A helical minibinder against Immunity protein 10

The starting design was a 64-residue minibinder with three helices, modelled with its first and third helices lying against Immunity protein 10 from Acetivibrio.

Target sequence: MSTKLISNFVFAGIEDDVIMVGFADDEFNTKEHLLLQKALEFDEQDIALGHDKVHITYIDELYSSYGGIIKFELINDVIEIQFDKDTAKKLHTEEQLKVMLPQGYDKANLIYHLELMFKDNTDTLFIK

Starting binder sequence: MSKLEKLEARLAALKARFLEAVAEREGEPGFSPGEVAREVVEESGSRHPFYFRVNLLALYRRTQ

Structure prediction before any mutation:
């Protein structure tokens, strides 16, 4: 089974103190999406529950995970994500996900927000 | 309550509104769940248009 998302819409920003990075097959008639979220601030309960980790939704928010990204690569305008095995199971997907990016996406903005999102896990993010 | 949990609570309210709007309009020519989702999110005044739209569309797909 293909673990590829052909993303024609890319979003990266901060809204209501949450960093959001999103990829979707279509901006308005979305059938497949990947959404990464991380709060800018979290309290002691958040940390105890692991809610300070990157929240991942792939296609269906009912199947989501806090944490579990082993590697996030953005190389030559192609994203490759590796999930740990338990996270792939939670997300109902394979351990590797490739995201193809649209022509003309705002690369500098995406990189800025990815670096902010992974600032506590710098060995996870790899950008060339 | 985390910021993400607060968003999830707001999403639940929008899900109910969205399903009502879909029920009213799905029999009409040119029906688009994407347009309905966009309109519901805009009507709510939400600051998270992408987050709410994709989750409403996921709900639509689950209920088909």
């Amino acid at each position: 089974m293909s673990t590829k998302l052909i993303s024609n819409f890319v979003f990266a920003g901060i809204e209501d103190d949450v960093i959001m990075v999103g990829f979707a097959d279509d901006e308005f008639n979305t059938k497949e999406h990947l959404l990464l979220q991380k709060a800018l601030e979290f309290d002691e309960q958040d940390i105890a529950l692991g809610h300070d980790k990157v929240h991942i939704t792939y296609i269906d928010e009912l199947y989501s995970s806090y944490g579990g990204i082993i590697k996030f690569e953005l190389i030559n305008d192609v994203i490759e994500i590796q999930f740990d095995k338990d996270t792939a199971k939670k997300l109902h997907t394979e351990e590797q996900l490739k995201v193809m990016l649209p022509q003309g996406y705002d690369k500098a903005n995406l990189i800025y927000h990815l670096e902010l999102m992974f600032k506590d896990n710098t060995d996870t993010l790899f950008i060339k | 309550m985390s910021k993400l949990e607060k968003l999830e609570a707001r999403l639940a309210a929008l899900k109910a509104r969205f399903l009502e709007a879909v029920a009213e309009r799905e029999g009409e020519p040119g029906f688009s769940p994407g347009e309905v989702a966009r309109e519901v999110v805009e009507e709510s005044g939400s600051r998270h248009p992408f987050y709410f739209r994709v989750n409403l569309l996921a709900l639509y797909r689950r209920t088909q």

From helix 3, binder F50 and Y51 lay on a largely hydrophobic stretch of target strands that included F9, M20 and L35, while binder R61 and R62 reached the target's loops. From helix 1, binder L4 sat against target V18, Q37, H55 and Y66. All structures and binding outcomes here came from computational prediction, and none was measured. Each mutant was built on the best design so far, and its mutations were kept only if it did better.

The first mutant had G to R at position 34 and R to N at position 62. Binder G34, in helix 2, had grazed target F28 and N29, and R62 had formed salt bridges with target D60 and E61. The pair left the predicted hold looser. The binder shifted, R34 hydrogen-bonded to the backbone of target F28, and N62 found no lasting partner. Giving up a positive charge beside an acidic loop was a plausible cost.

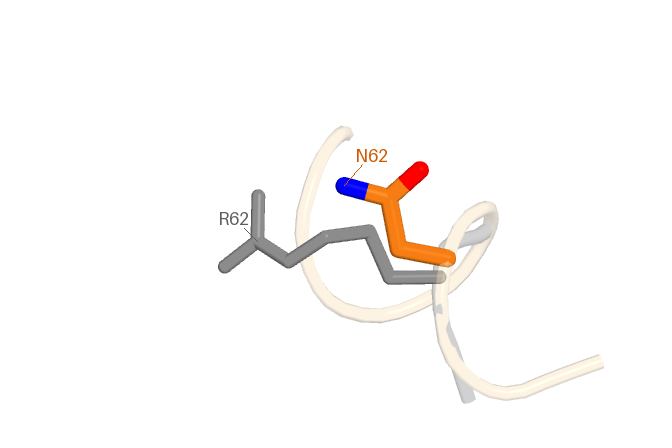
R to N at position 62, with the old binder laid onto the new pose, the old side chain gray and the new orange, and no target residue (otherwise blue) near enough to draw. Each close-up shows one of several predicted models, with close polar atoms joined by dashes; the text counts only contacts that most of the models share.

Next came L to K at position 11, K to H at 15, V to L at 54 and R to I at 62. Binder L11 had brushed target E61, K15 and R62 had made salt bridges to that acidic loop, and V54 had rested on target T30 and H33. The binder ended up with far worse predicted binding. It could not be placed reliably, so lost charge pairing and crowding at 54 remained only guesses.

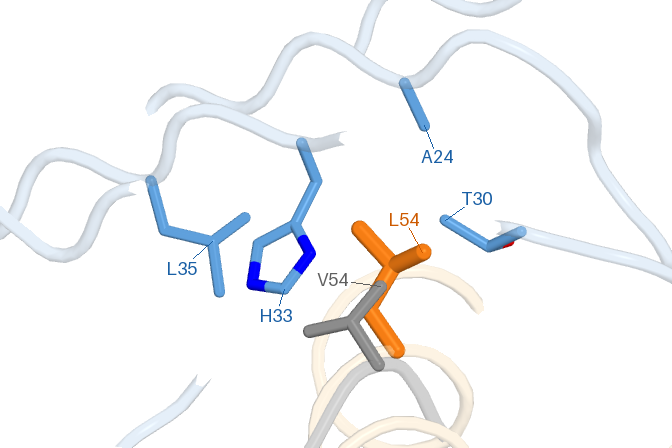
V to L at position 54, with target A24, T30, H33 and L35.

Another mutant changed helix 1, with L to R at position 7 and L to I at 11. These leucines had made only light contact, L7 with target V18, M20 and Q37, and L11 with target E61. The mutations loosened the predicted grip. Again the placement was uncertain, though an arginine may have been unwelcome beside valine and methionine.

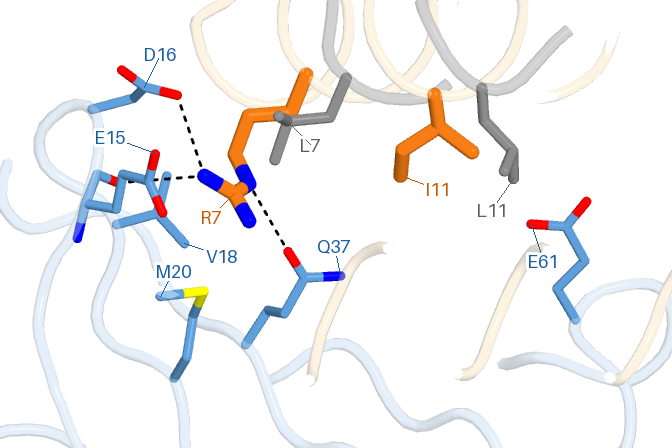
L to R at position 7 and L to I at 11, with target V18, M20, Q37 and E61.

L to N at position 11 was then paired with H to K at 48. Besides L11's light touch on target E61, this involved the loop histidine that hydrogen-bonded to target E15 and D16 and lay against M20. The modelled hold was looser, with no dependable pose. Lysine might seem suited to acidic neighbors, but it may have been unable to reproduce the ring's fit.

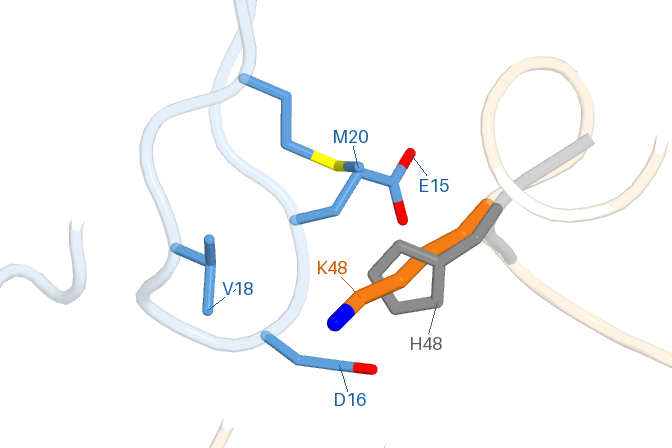
H to K at position 48, with target E15, D16, V18 and M20.

The following mutant had E to R at position 8 and R to F at 61. Binder E8 had no regular partner, while R61 had hydrogen-bonded to the backbone of target T30, K31 and I59. Predicted binding was better, and both mutations were kept. R8 formed a salt bridge with target E61 and hydrogen bonds with H55 and S64, F61 lay along target N29, T30 and K31, and binder E5 engaged target H51 and Y66. Turning a negative charge positive near target E61 probably helped, though the two mutations were not separated.

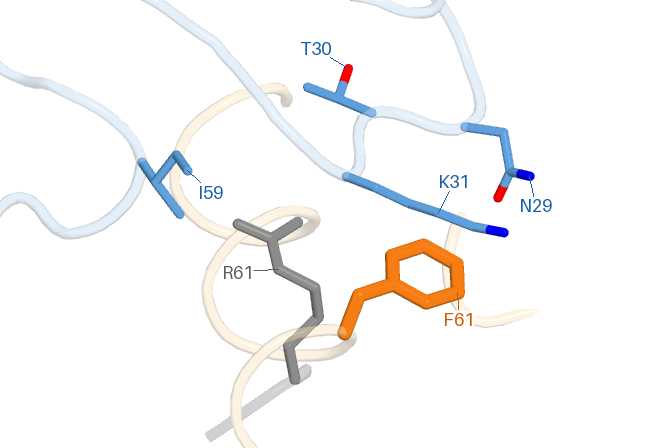
R to F at position 61, with target N29, T30, K31 and I59.

In helix 3, Y to L at position 51 went with R to K at 53. The tyrosine had covered target M20, L35 and Q37, and the arginine had bonded to both the side chain and backbone of target E27. The computed grip weakened. L51 reached target F11 and M20 but left L35 and Q37, and K53 retained only the salt bridge. Leucine was probably too small to span the tyrosine's patch.

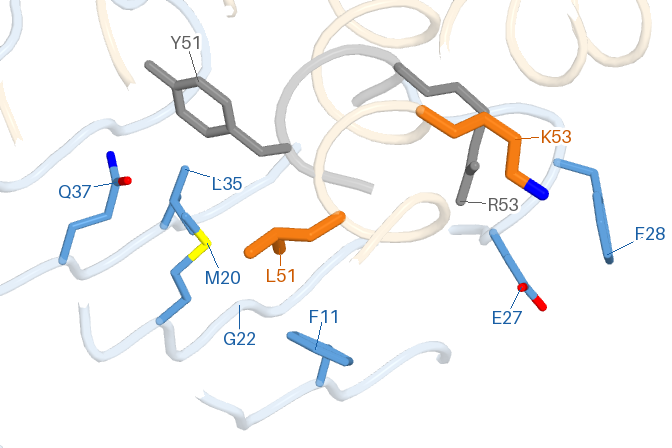
Y to L at position 51 and R to K at 53, with target F11, M20, E27, L35 and Q37.

Then came L to I at position 4 and P to T at 49. Binder L4 had nestled among target V18, Q37, H55 and Y66, whereas P49, at the start of helix 3, had no stable contact. The predicted hold tightened, and both were carried forward. I4 kept the leucine's neighbors and added target K38, T49 skimmed target E15, and binder A58 gained a backbone-to-backbone hydrogen bond with target T30. Either the branched side chain's fit or a resettling of helix 3 could have been responsible.

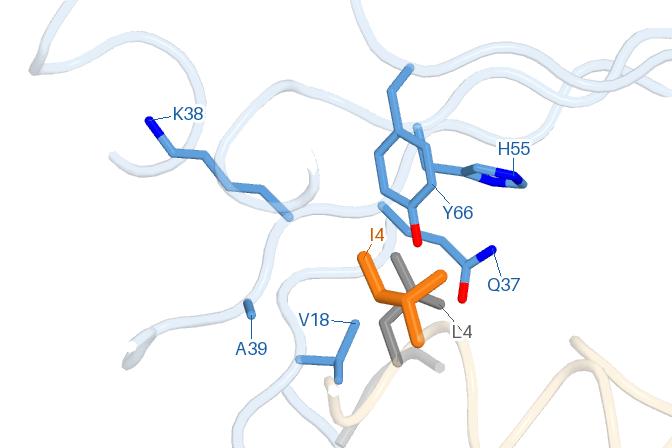
L to I at position 4, with target V18, Q37, K38, H55 and Y66.

The next mutant had R to H at position 53, which had paired with target E27, and F to D at 61, which had lain along target N29 to K31. The binder was predicted to bind about as well as before, so neither was kept. H53 only grazed target E27 and F28, and D61 touched just K31. Evidently neither old side chain was indispensable here; perhaps aspartate's charge near the lysine offset the lost surface.

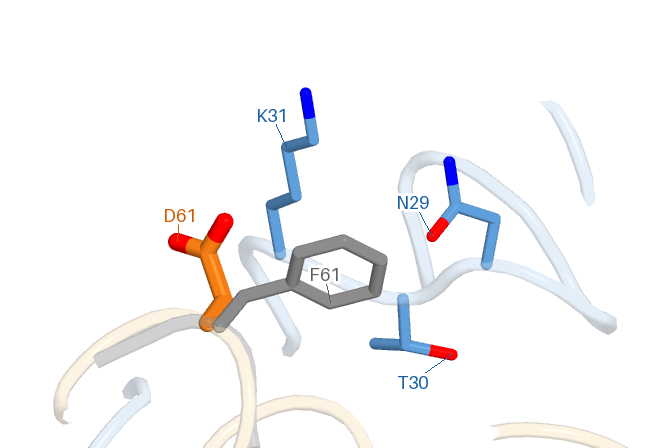
F to D at position 61, with target N29, T30 and K31.

M to Y at position 1 was combined with R to V at 62. Binder M1 had been in faint contact with target D46, and R62 had bonded to target D60 and the backbone of I59. These mutations loosened the modelled grip. The binder's N-terminus gained backbone hydrogen bonds to target D43 and D46, but V62 merely touched D60, and binder A58 lost its bond to target T30. The missing salt bridge was again a likely contributor.

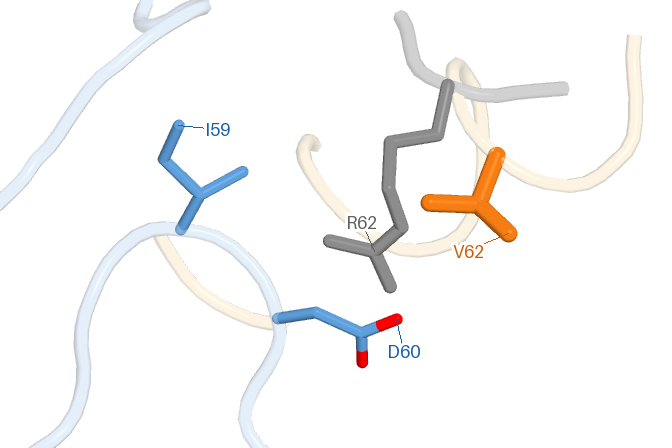
R to V at position 62, with target I59 and D60.

Another mutant carried E to R at position 28, P to E at 29, L to M at 57 and L to F at 59. Of these, only binder L57 had consistently touched the target, at F28 and T30. The predicted hold was tighter, and all four stayed. M57 touched only target T30, the other three remained off the interface, and binder K3 gained a hydrogen bond to the backbone of target D16. The contacts did little to explain the gain.

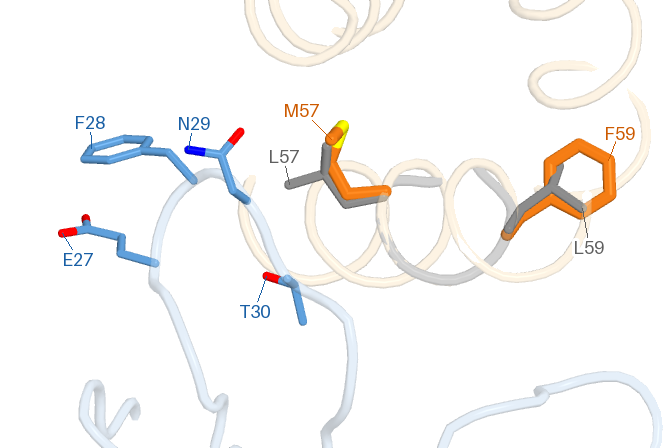
L to M at position 57 and L to F at 59, with target E27, F28, N29 and T30.

S to Q at position 2 came with V to Y at 54. The serine had lightly touched target D46, H51 and Y66, and the valine still sat on target T30 and H33. Predicted binding was far worse. Q2 lay against target H51, and Y54 spread onto target F9, F11, A24 and E27, while binder F50 lost contact with target G22. Despite its added contacts, the tyrosine probably crowded F50. That would fit the earlier loss with leucine at 54, though neither was tested alone.

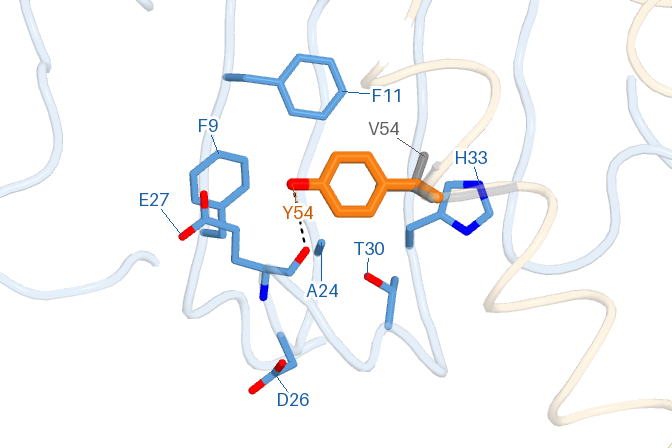
V to Y at position 54, with target F9, F11, A24, E27, T30 and H33.

Next were G to A at position 34, which had only grazed target F28, and S to Y at 46, a loop position without a regular partner. They improved the predicted grip and were kept. A34 now rested against target F28, while Y46 stayed off the interface. A methyl group could both meet that ring and steady helix 2, although the tyrosine may have contributed indirectly.

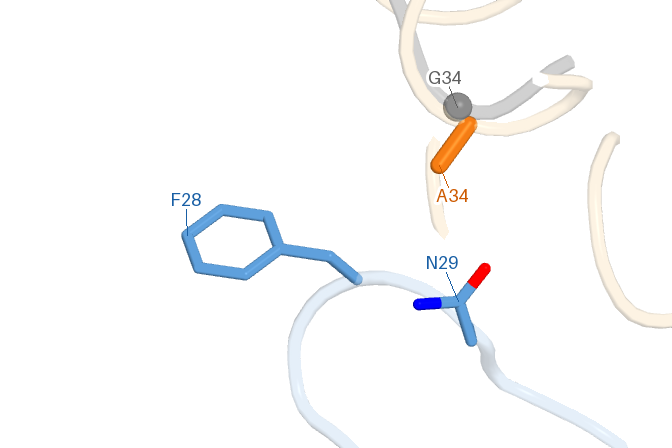
G to A at position 34, with target F28 and N29.

F to M at position 61 and R to E at 62 replaced the ring along target N29 to K31 and the salt bridge to target D60. The computed hold was looser. M61 touched only target K31, E62 met target I59 but brought a negative charge close to D60, and binder A58 lost its backbone bond. Repulsion was the likeliest explanation.

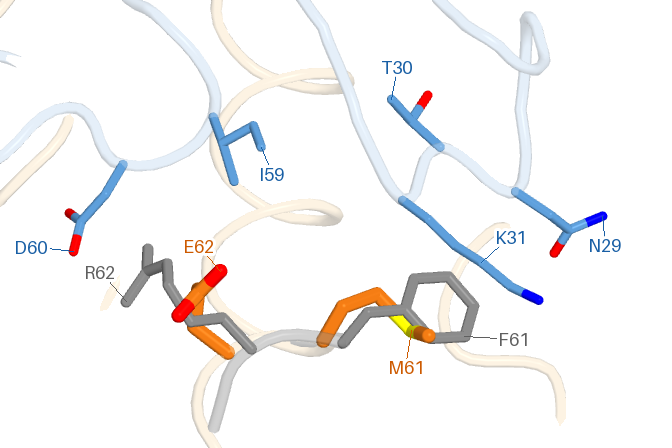
R to E at position 62 and F to M at 61, with target N29, T30, K31, I59 and D60.

A further mutant had R to F at position 53, by now lying against target F28, and F to E at 61, along target N29 to K31. The binder came out with worse predicted binding. F53 still met target F28, E61 of the binder touched only target K31, and the bond from binder A58 to target T30 disappeared. Since aspartate had been tolerated at 61, negative charge alone seemed a weaker explanation than disturbed backbone pairing.

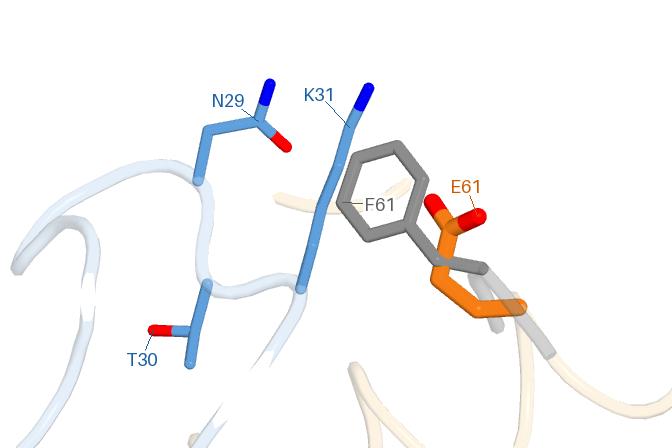
F to E at position 61, with target N29, T30 and K31.

Helix 3 then received F to L at position 50, N to L at 55, F to W at 61 and R to A at 62. Binder F50 had covered target F9, F11 and G22, N55 had hydrogen-bonded to target H33, and F61 and R62 had held the target's N29 to K31 loop and D60. The predicted grip loosened greatly, and the binder shifted. L50 touched target F9 and E27, L55 made only glancing contacts, W61 moved toward target F28 and N29, and A62 lost touch. Removing aromatic packing, a hydrogen bond and a salt bridge together was probably too much.

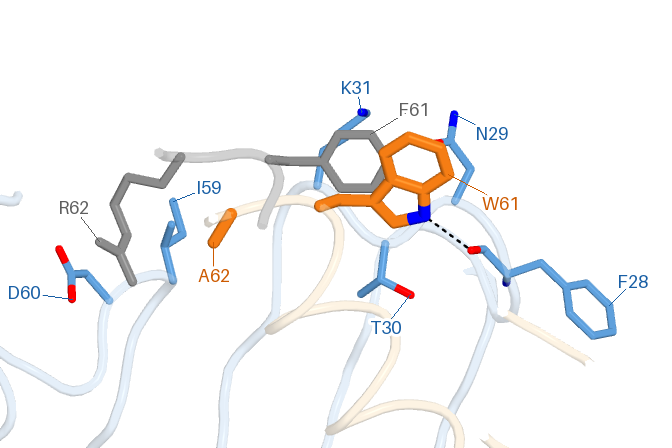
F to W at position 61 and R to A at 62, with target F28, N29, T30, K31, I59 and D60.

I to L at position 4, A to G at 34, M to L at 57 and F to R at 61 restored starting residues. The outgoing side chains had touched, respectively, the target's patch around K38, F28, T30 and the N29 to K31 loop. The modelled hold was far looser. L4 lost target K38, G34 only grazed target F28, L57 added target N29, and R61 regained its backbone bonds, while binder E5 let go of target Y66. This supported the four outgoing residues as a group without singling one out.

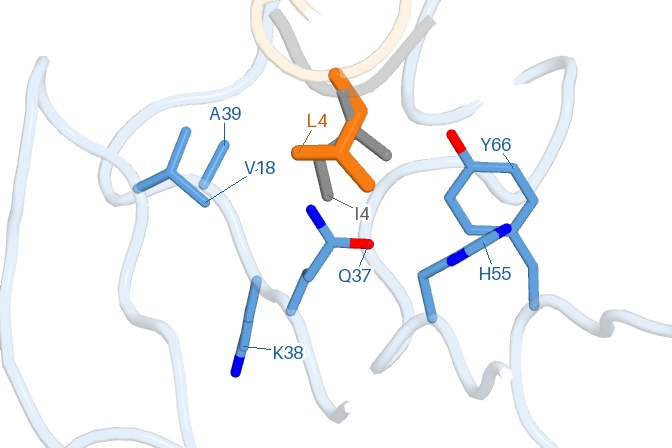
I to L at position 4, with target V18, Q37, K38, H55 and Y66.

Another mutant combined L to N at position 11, H to Y at 48, R to H at 53 and R to K at 62. In order, the old residues had touched target E61, hydrogen-bonded to E15 and D16, rested on F28 and paired with D60. Predicted binding was far worse. N11 nearly lost contact, Y48 lay on target E15 and M20 without the hydrogen bonds, H53 bonded to the backbone of target F28, and K62 touched target D60 without a salt bridge. As H53 had been tolerated earlier, the losses at 11, 48 and 62 were the stronger suspects.

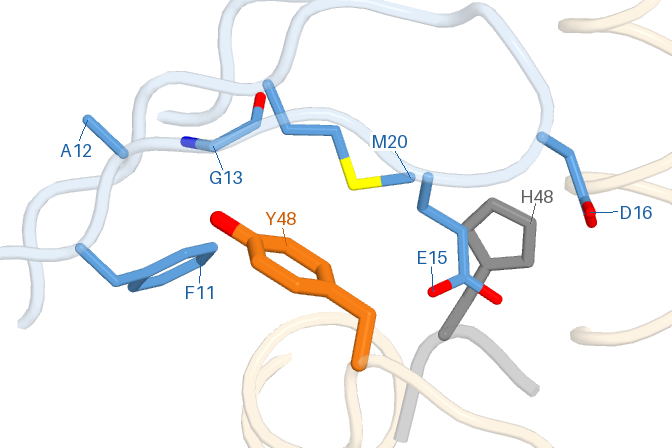
H to Y at position 48, with target F11, E15, D16 and M20.

The best design overall was the one completed by the mutations at positions 34 and 46. It had a confidently modelled interface and was predicted to bind far better than the start.

Final binder sequence: MSKIEKLRARLAALKARFLEAVAEREGREGFSPAEVAREVVEESGYRHTFYFRVNLMAFYFRTQ

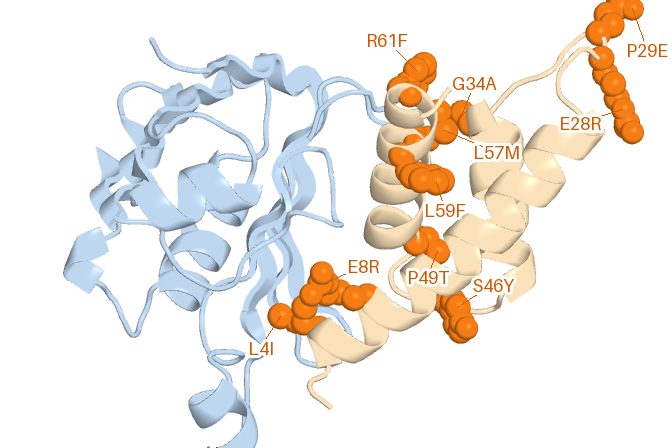
The final complex, with the target pale blue, the binder pale orange and side chains that differ from the start as orange spheres.

For this target, the predictions favored aromatic side chains at binder positions 50 and 51 over the hydrophobic strands, with a compact valine at 54. They favored isoleucine at 4 beside target V18 and Y66, leucines at 7 and 11, and alanine at 34 against target F28. Around these lay polar partners: binder R8 for target E61, R62 for target D60, H48 for target E15 and D16, and N55 for target H33. Phenylalanine at 61 suited the target's N29 to K31 loop, though 61 and 53 allowed some variation. Because mutations always came in groups, each preference remained an inference. The predictions argued against enlarging 54, shrinking 50 or 51, replacing H48, or giving up the arginine at 62, even for lysine.